User: The target is a DUF6318 domain-containing protein from Aeromicrobium, possibly a single domain of it: MRPDDTARGTDSSFARRRGGLGVAAVLLAVSLAACSDGEGSDLPEASAESTPVQEQDWEWSATEVPPAPDSMEDSEQSAEEFAQYAMELIFYAYATGDAGPVLDIADESTCEGCASLQRFASAESKKLQIAGSEPTFTFTDLQVNDDVYYNFSVAMDIPEGQRVNSADPEDVQPLPAADGVPASLNLQWTGEEWLLLNFDLGE

The starting design is a 77-residue minibinder: MFRKIFDKLYDKEFKTKEEFFEEFKRVVKEENPDAEISKKMVEAMREFLKTSSDEDFNNDPQFLFWWFLAIYSKINQ

In silico complex, binder last:
Amino acid sequence: MRPDDTARGTDSSFARRRGGLGVAAVLLAVSLAACSDGEGSDLPEASAESTPVQEQDWEWSATEVPPAPDSMEDSEQSAEEFAQYAMELIFYAYATGDAGPVLDIADESTCEGCASLQRFASAESKKLQIAGSEPTFTFTDLQVNDDVYYNFSVAMDIPEGQRVNSADPEDVQPLPAADGVPASLNLQWTGEEWLLLNFDLGE
Amino acid sequence: MFRKIFDKLYDKEFKTKEEFFEEFKRVVKEENPDAEISKKMVEAMREFLKTSSDEDFNNDPQFLFWWFLAIYSKINQ
């Protein structure tokens, strides 16, 4: 299924932080314009004018559970590969409402960030799909304690996109871009595999 | 800040977007000493709620993540 070809007058702000916040306001304006029938004759001329139409053809995001790393070992490289995987699963949970994969790699007794994810087990994920908003993650710092605790600082760059209600395709909410969103991950090497001990977003 | 605000909202039930927005404003004022940032957070939430449906809002726990991103984007302009 493709994202709809919605007529939008937005600037190309998806690659730039400075322009990302205009998307929500622009979609509200488009909604108002779609109801125009005001000429008192048969049809509004606005559709016949060459109004520039900017189409955003975002690809659907979070369509599959992210794959796990092929192998794991007690190394900084493997820790970062697992950190990437954990961040992908966290985004997958928020994009789809399916937190099972991320909770499967976490220690519930230590992961306060996971408490919020457990609420996503409800049925809301069936109605909402995300187009665009595919994040990229930059691991900006690593602290290793006691040879087994790997604590990452992360910056997330999330481009603009939209939430689409699959049961009502006209029910669309724009999602603005957000650049440099801080996050943290606390990982533990158990001797055989990585375990997510905690995460925080926006801090 | 964001976590404290989230923690105060996530286990409450709201019947309307207006109820949520009023509690959001109260919590932001309580948790954030910077009046200018608080104003931006409230403005961003007001704009975000304009495009949220009443059905999605009342039963959409994903809503909390996406409003966080909208607010974060606004206050870092």

How does it sit on the target?

Advisor: All structures and outcomes here are predicted rather than measured, and real binding may differ. Binder helix 4 supplies the nonpolar center of the interface: F65 rests on target Y94 and L201, W66 lies among target F91, I130, S133, R163 and L175, and F68, L69 and Y72 gather around target V181. In helix 1, binder R3 forms salt bridges with target E112 and D200, while binder loop residues D56 and D60 pair with target R163.

Each step is compared with the parent, the best design so far.

User: What comes of changing the binder's T to Y at position 51, S to N at 53 and F to Y at 65?

Advisor: The ranking is about the same, so the parent stays. The binder sits differently. Its Y51, in helix 3, loses threonine's hydrogen bond to target Q173, loop residue N53 only grazes the target, and Y65 keeps target Y94 but leaves L201.

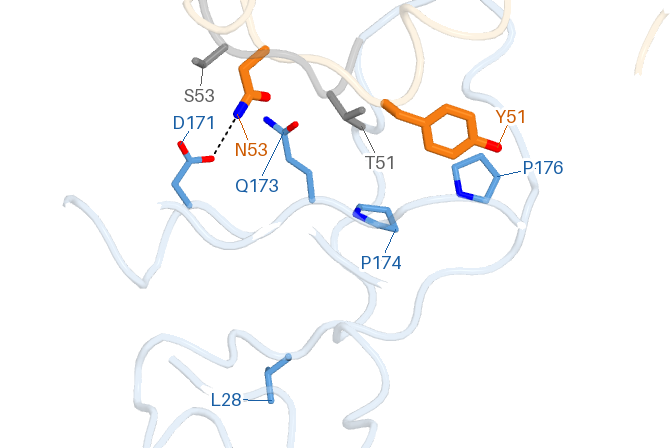
T to Y at 51 and S to N at 53 near target D171 and Q173, with old side chains gray, new ones orange and target residues blue. These views use one predicted model apiece and draw its polar contacts as dashes; the text goes by what most predictions agree on, which may be fewer bonds.

User: And F to W at position 68?

Advisor: That ranks lower. Either ring lies against target V181, L201 and G202, so the contacts offer no clear explanation. The binder shifts, perhaps to accommodate the larger indole.

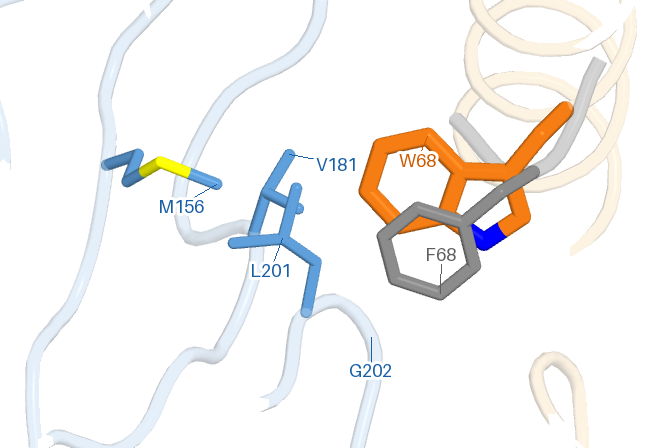
F to W at 68, beside target V181, L201 and G202.

User: What about F to L at position 6 with I to V at 71?

Advisor: The pair is computed to be favorable and gives the new parent. Neither site, in helices 1 and 4 respectively, touches the target steadily before or after. The smaller side chains may act indirectly by changing how the helices settle: the pose shifts, and binder Q62 gains a hydrogen bond to target R163.

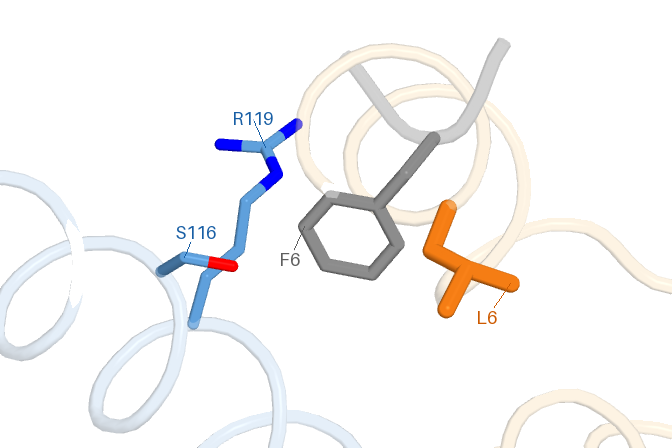
F to L at 6, with target S116 and R119.

User: How about R to L at position 3, F to L at 65 and S to M at 73?

Advisor: This step ranks far lower, and the binder cannot be placed reliably. In the parent, R3 pairs with target E112 and D200, F65 covers target Y94 and L201, and S73 in helix 4 hydrogen-bonds to the backbone of target D179. Losing any of these could matter.

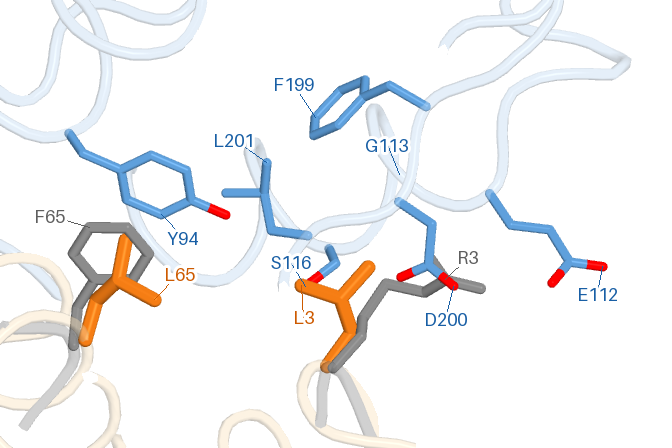
R to L at 3 and F to L at 65, overlaid on the parent's pose near target Y94, E112 and D200.

User: What do L to I at position 69 and Y to F at 72 do?

Advisor: They are computed to be unfavorable. Binder I69 settles against target I158, which leucine only brushed, and F72 extends its contact from target P182 to G180 and V181. Meanwhile, binder Q62 loses its hydrogen bond to target R163, which may outweigh the added packing.

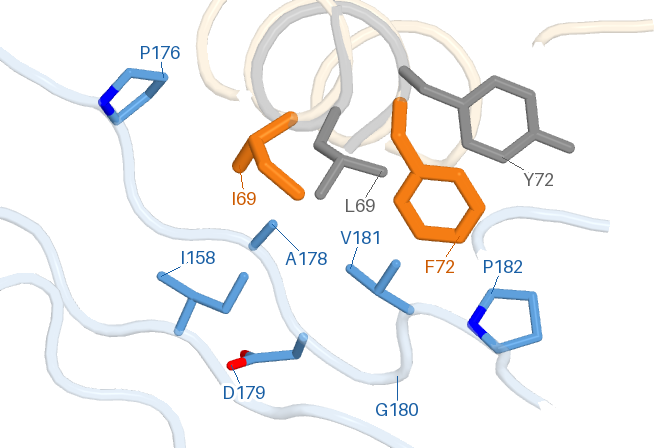
L to I at 69 and Y to F at 72 near target I158 and P182, with the parent overlaid on the new pose.

User: And F to M at position 2, Y to I at 10 and W to Y at 66?

Advisor: The design ranks higher, and all three mutations carry forward. In helix 1, M2 meets target L201 instead of G202, and I10 reaches target R119 and A123 as well as F120. Binder Y66 keeps target I130, S133 and L175 but gives up F91 and A95. A closer fit of helix 1 may help, though no mutation can be credited alone.

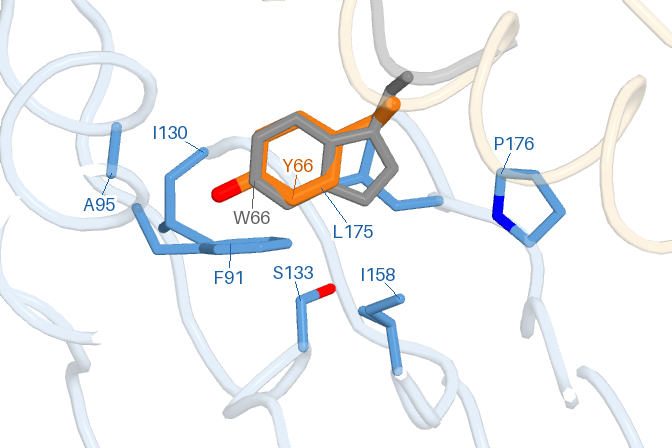
W to Y at 66, among target F91, I130, S133 and L175.

User: What happens with Y to M at position 72?

Advisor: The ranking hardly moves, and tyrosine stays. Both side chains lean on target G202, suggesting that this contact does not need a ring.

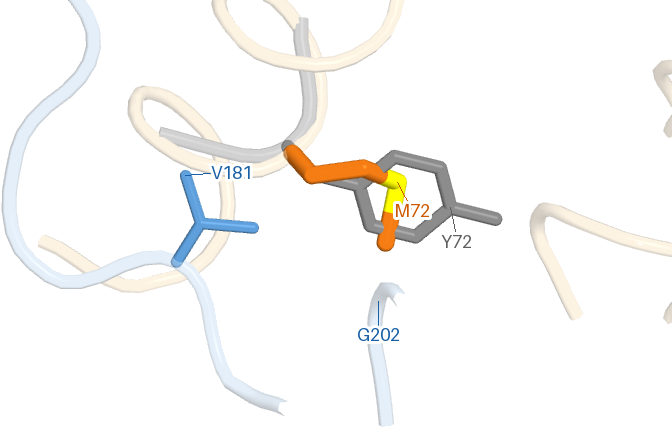
Y to M at 72, near target V181 and G202.

User: And S to N at position 73?

Advisor: It is computed to be unfavorable. Contact with target A178 remains, but the hydrogen bond moves from the backbone of target D179 to that of A177, and binder F65 leaves target L201. The longer side chain may nudge helix 4 out of place.

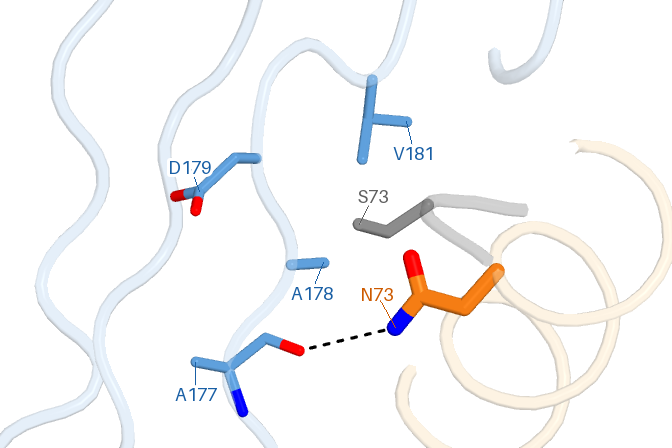
S to N at 73, beside target A177, A178 and D179.

User: How do T to K at position 51, S to N at 53 and Q to K at 62 fare?

Advisor: They rank far lower. Positions 51 and 53 have no lasting target contact either way. The parent's Q62, in helix 4, hydrogen-bonds to target R163 and the backbones of A95 and L128. Of those bonds, lysine keeps only the one to L128, while gaining a salt bridge to target E124 and a bond to the S125 backbone. Glutamine may fit better because its amide both donates and accepts hydrogen bonds, whereas lysine's amine only donates.

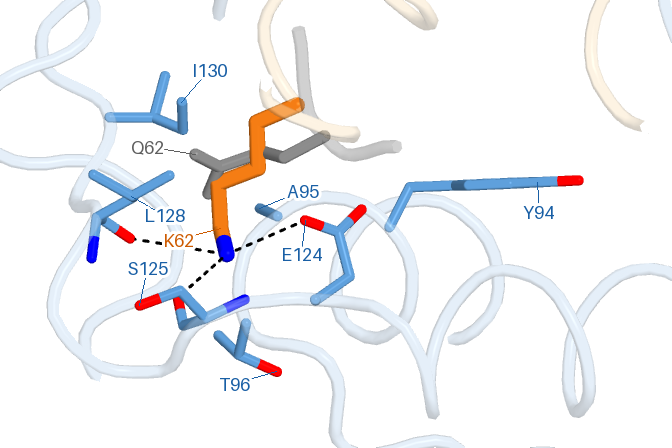
Q to K at 62, among target A95, E124, S125 and L128.

User: What does F to L at position 65 do alone?

Advisor: It is computed to be strongly unfavorable. Phenylalanine spans target F91, Y94, F120 and L201, while leucine retains only Y94. This largely aromatic patch appears to need a broad ring to cover it.

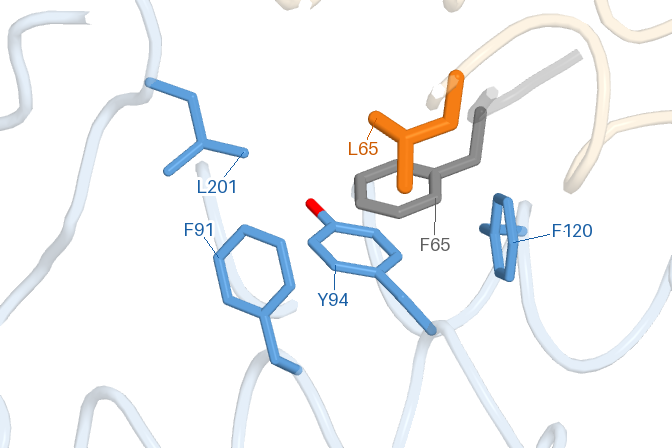
F to L at 65, with target F91, Y94, F120 and L201.

User: And F to R at position 65?

Advisor: Arginine also ranks far lower. No dependable pose emerges, so its contacts cannot be read, but burying a charge in that nonpolar patch would probably be costly.

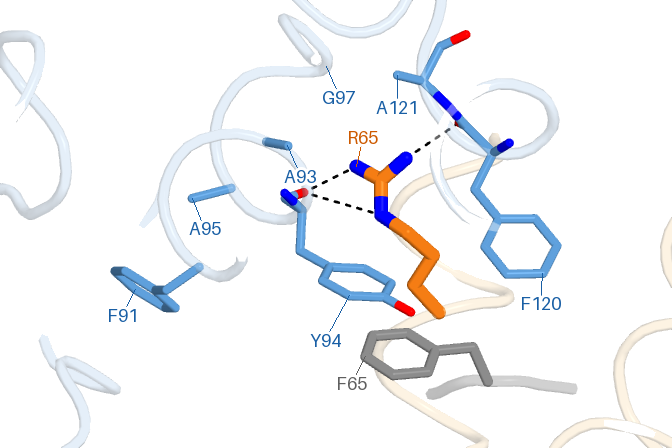
F to R at 65, with target F91, Y94 and F120.

User: What about S to N at position 53, Q to K at 62 and N to H at 76?

Advisor: The combination ranks far lower. Binder N53 skims target D171, and H76 loses asparagine's faint contact with target G180 and P182. Here K62 keeps the bonds to the target's A95 and L128 backbones but again lacks the one to R163, hinting that the backbone bonds are not enough.

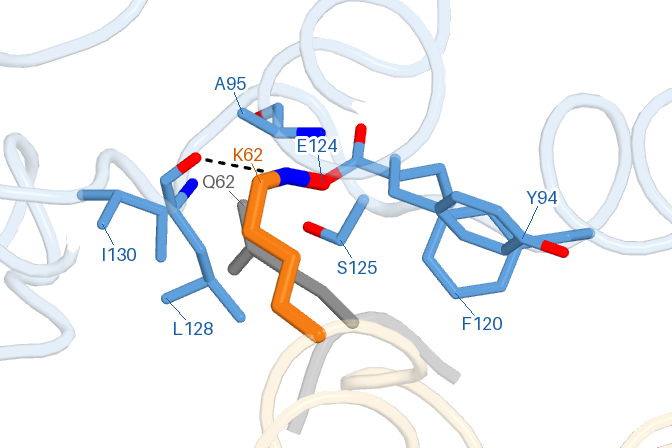
Q to K at 62, near target A95, L128 and I130.

User: And F to Y at position 48, D to K at 56 and Q to E at 62?

Advisor: Together they are computed to be unfavorable. Binder Y48 in helix 3 gains a hydrogen bond to target Q173 as position 56 loses one. Binder E62 gives up glutamine's hydrogen bonds and sits near target E124, where like charges probably repel.

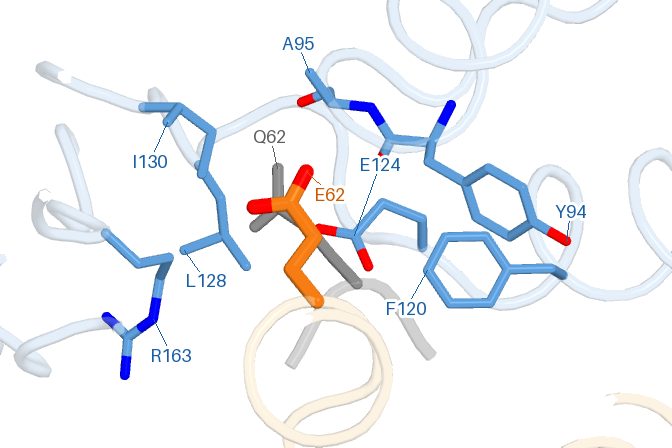
Q to E at 62, near target A95, E124 and R163.

User: What follows from D to S at position 60, F to Y at 63 and Y to W at 66?

Advisor: This step ranks lower. Binder S60 hydrogen-bonds to target R163 but lacks aspartate's salt bridge and its bonds to target S125 and K126. In helix 4, Y63 keeps target R163 and L175 but loses Q173, and W66 reaches target F91 as binder F65 loses it. The lost charge or the added bulk could be responsible.

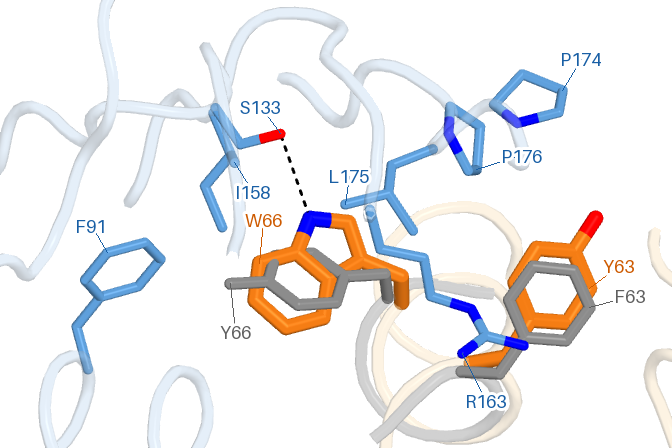
Y to W at 66 and F to Y at 63, with target F91, S133, R163 and L175.

User: How about F to H at position 63, F to K at 65 and Y to L at 66?

Advisor: These are computed to be strongly unfavorable. Binder H63 trades target Q173 and L175 for L128 and I130, K65 loses target F91 and F120, and L66 leaves tyrosine's partners for target F91. Binder Q62 also loses its bonds to the target backbone, so the original rings may help position their neighbor.

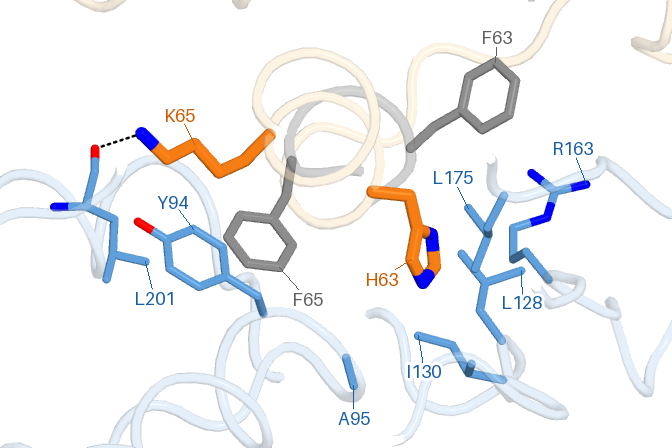
F to H at 63 and F to K at 65, near target Y94, I130, R163 and L201.

User: And D to E at position 60 with Q to W at 62?

Advisor: The pair ranks far lower. Binder E60 keeps its charge but loses target R163, S125 and K126, resting on L128 instead. Binder W62 reaches target Q173 and L175 and bonds backbone to backbone with Y94, but glutamine's hydrogen bonds are gone. Larger side chains seem to disrupt this polar network.

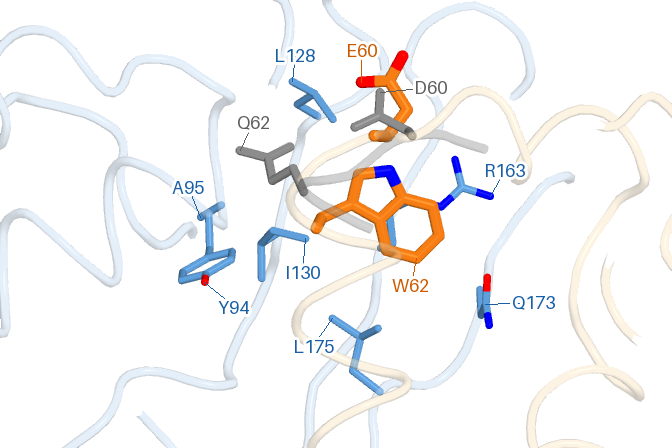
Q to W at 62 and D to E at 60 near target L128 and R163, with the parent overlaid on the new pose.

User: What does F to Y at position 63 do alone?

Advisor: It ranks higher and becomes the parent. Both rings lie against target R163, Q173 and L175, so the contacts do not explain the gain, though a hydroxyl may suit these partly polar surroundings. The earlier decline in the step containing this mutation thus probably involves the changes at 60 or 66.

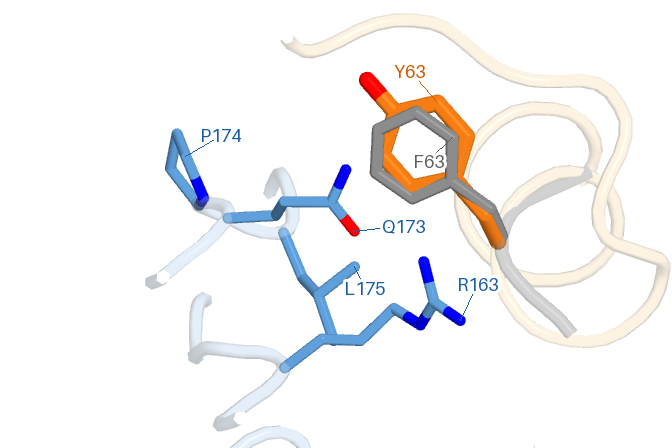
F to Y at 63, beside target R163, Q173 and L175.

User: And P to S at position 61, Y to R at 63 and Y to A at 72?

Advisor: That set is computed to be unfavorable. At the start of helix 4, S61 keeps target F120 and hydrogen-bonds to S125, but loses proline's contact with E124. Binder A72 still touches target G202. Binder R63 puts a positive charge beside target R163, a plausible cost.

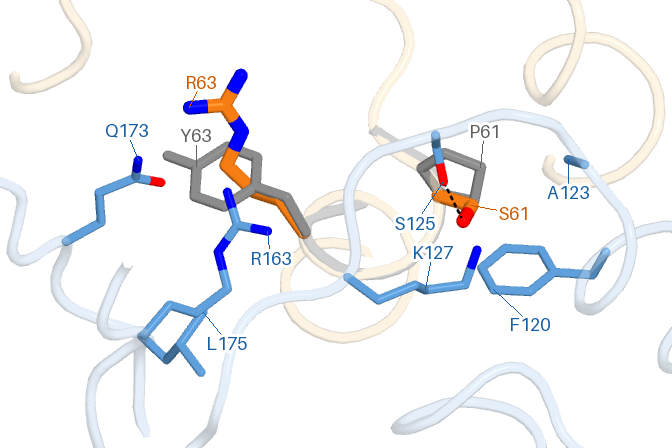
P to S at 61 and Y to R at 63, near target F120, S125 and R163.

User: Which design is best overall?

Advisor: The one from F to Y at position 63 alone, which ranks far higher than the start: MMRKILDKLIDKEFKTKEEFFEEFKRVVKEENPDAEISKKMVEAMREFLKTSSDEDFNNDPQYLFYWFLAVYSKINQ

It also carries M2, L6, I10, Y66 and V71 from earlier steps, and its interface is predicted with confidence.

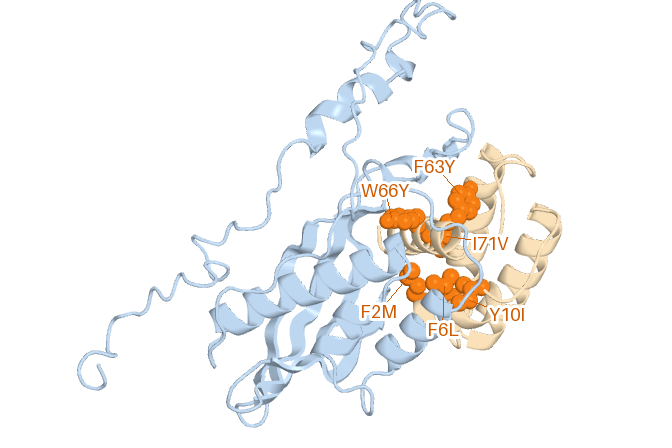
The final complex, with the target pale blue, the binder pale orange and side chains that differ from the start as orange spheres.

User: What does this target want from a binder?

Advisor: The predictions favor an aromatic face on helix 4 with well-placed polar groups beside it. The clearest preference is a ring at binder position 65, where phenylalanine covers target F91, Y94, F120 and L201. Single mutations also favor tyrosine over phenylalanine at 63, phenylalanine over tryptophan at 68, and serine over asparagine at 73. Position 72 accepts tyrosine or methionine.

Combined mutations give less direct support to binder D60 and Q62, which engage target R163 and nearby backbone, and to binder R3, which pairs with target E112 and D200. The same holds for tyrosine at 66 and nonaromatic hydrophobic side chains at 2, 6 and 10.

The predictions argue against leucine or a positive charge at 65 and, less directly, against lysine, glutamate or tryptophan at 62 and a positive side chain next to target R163.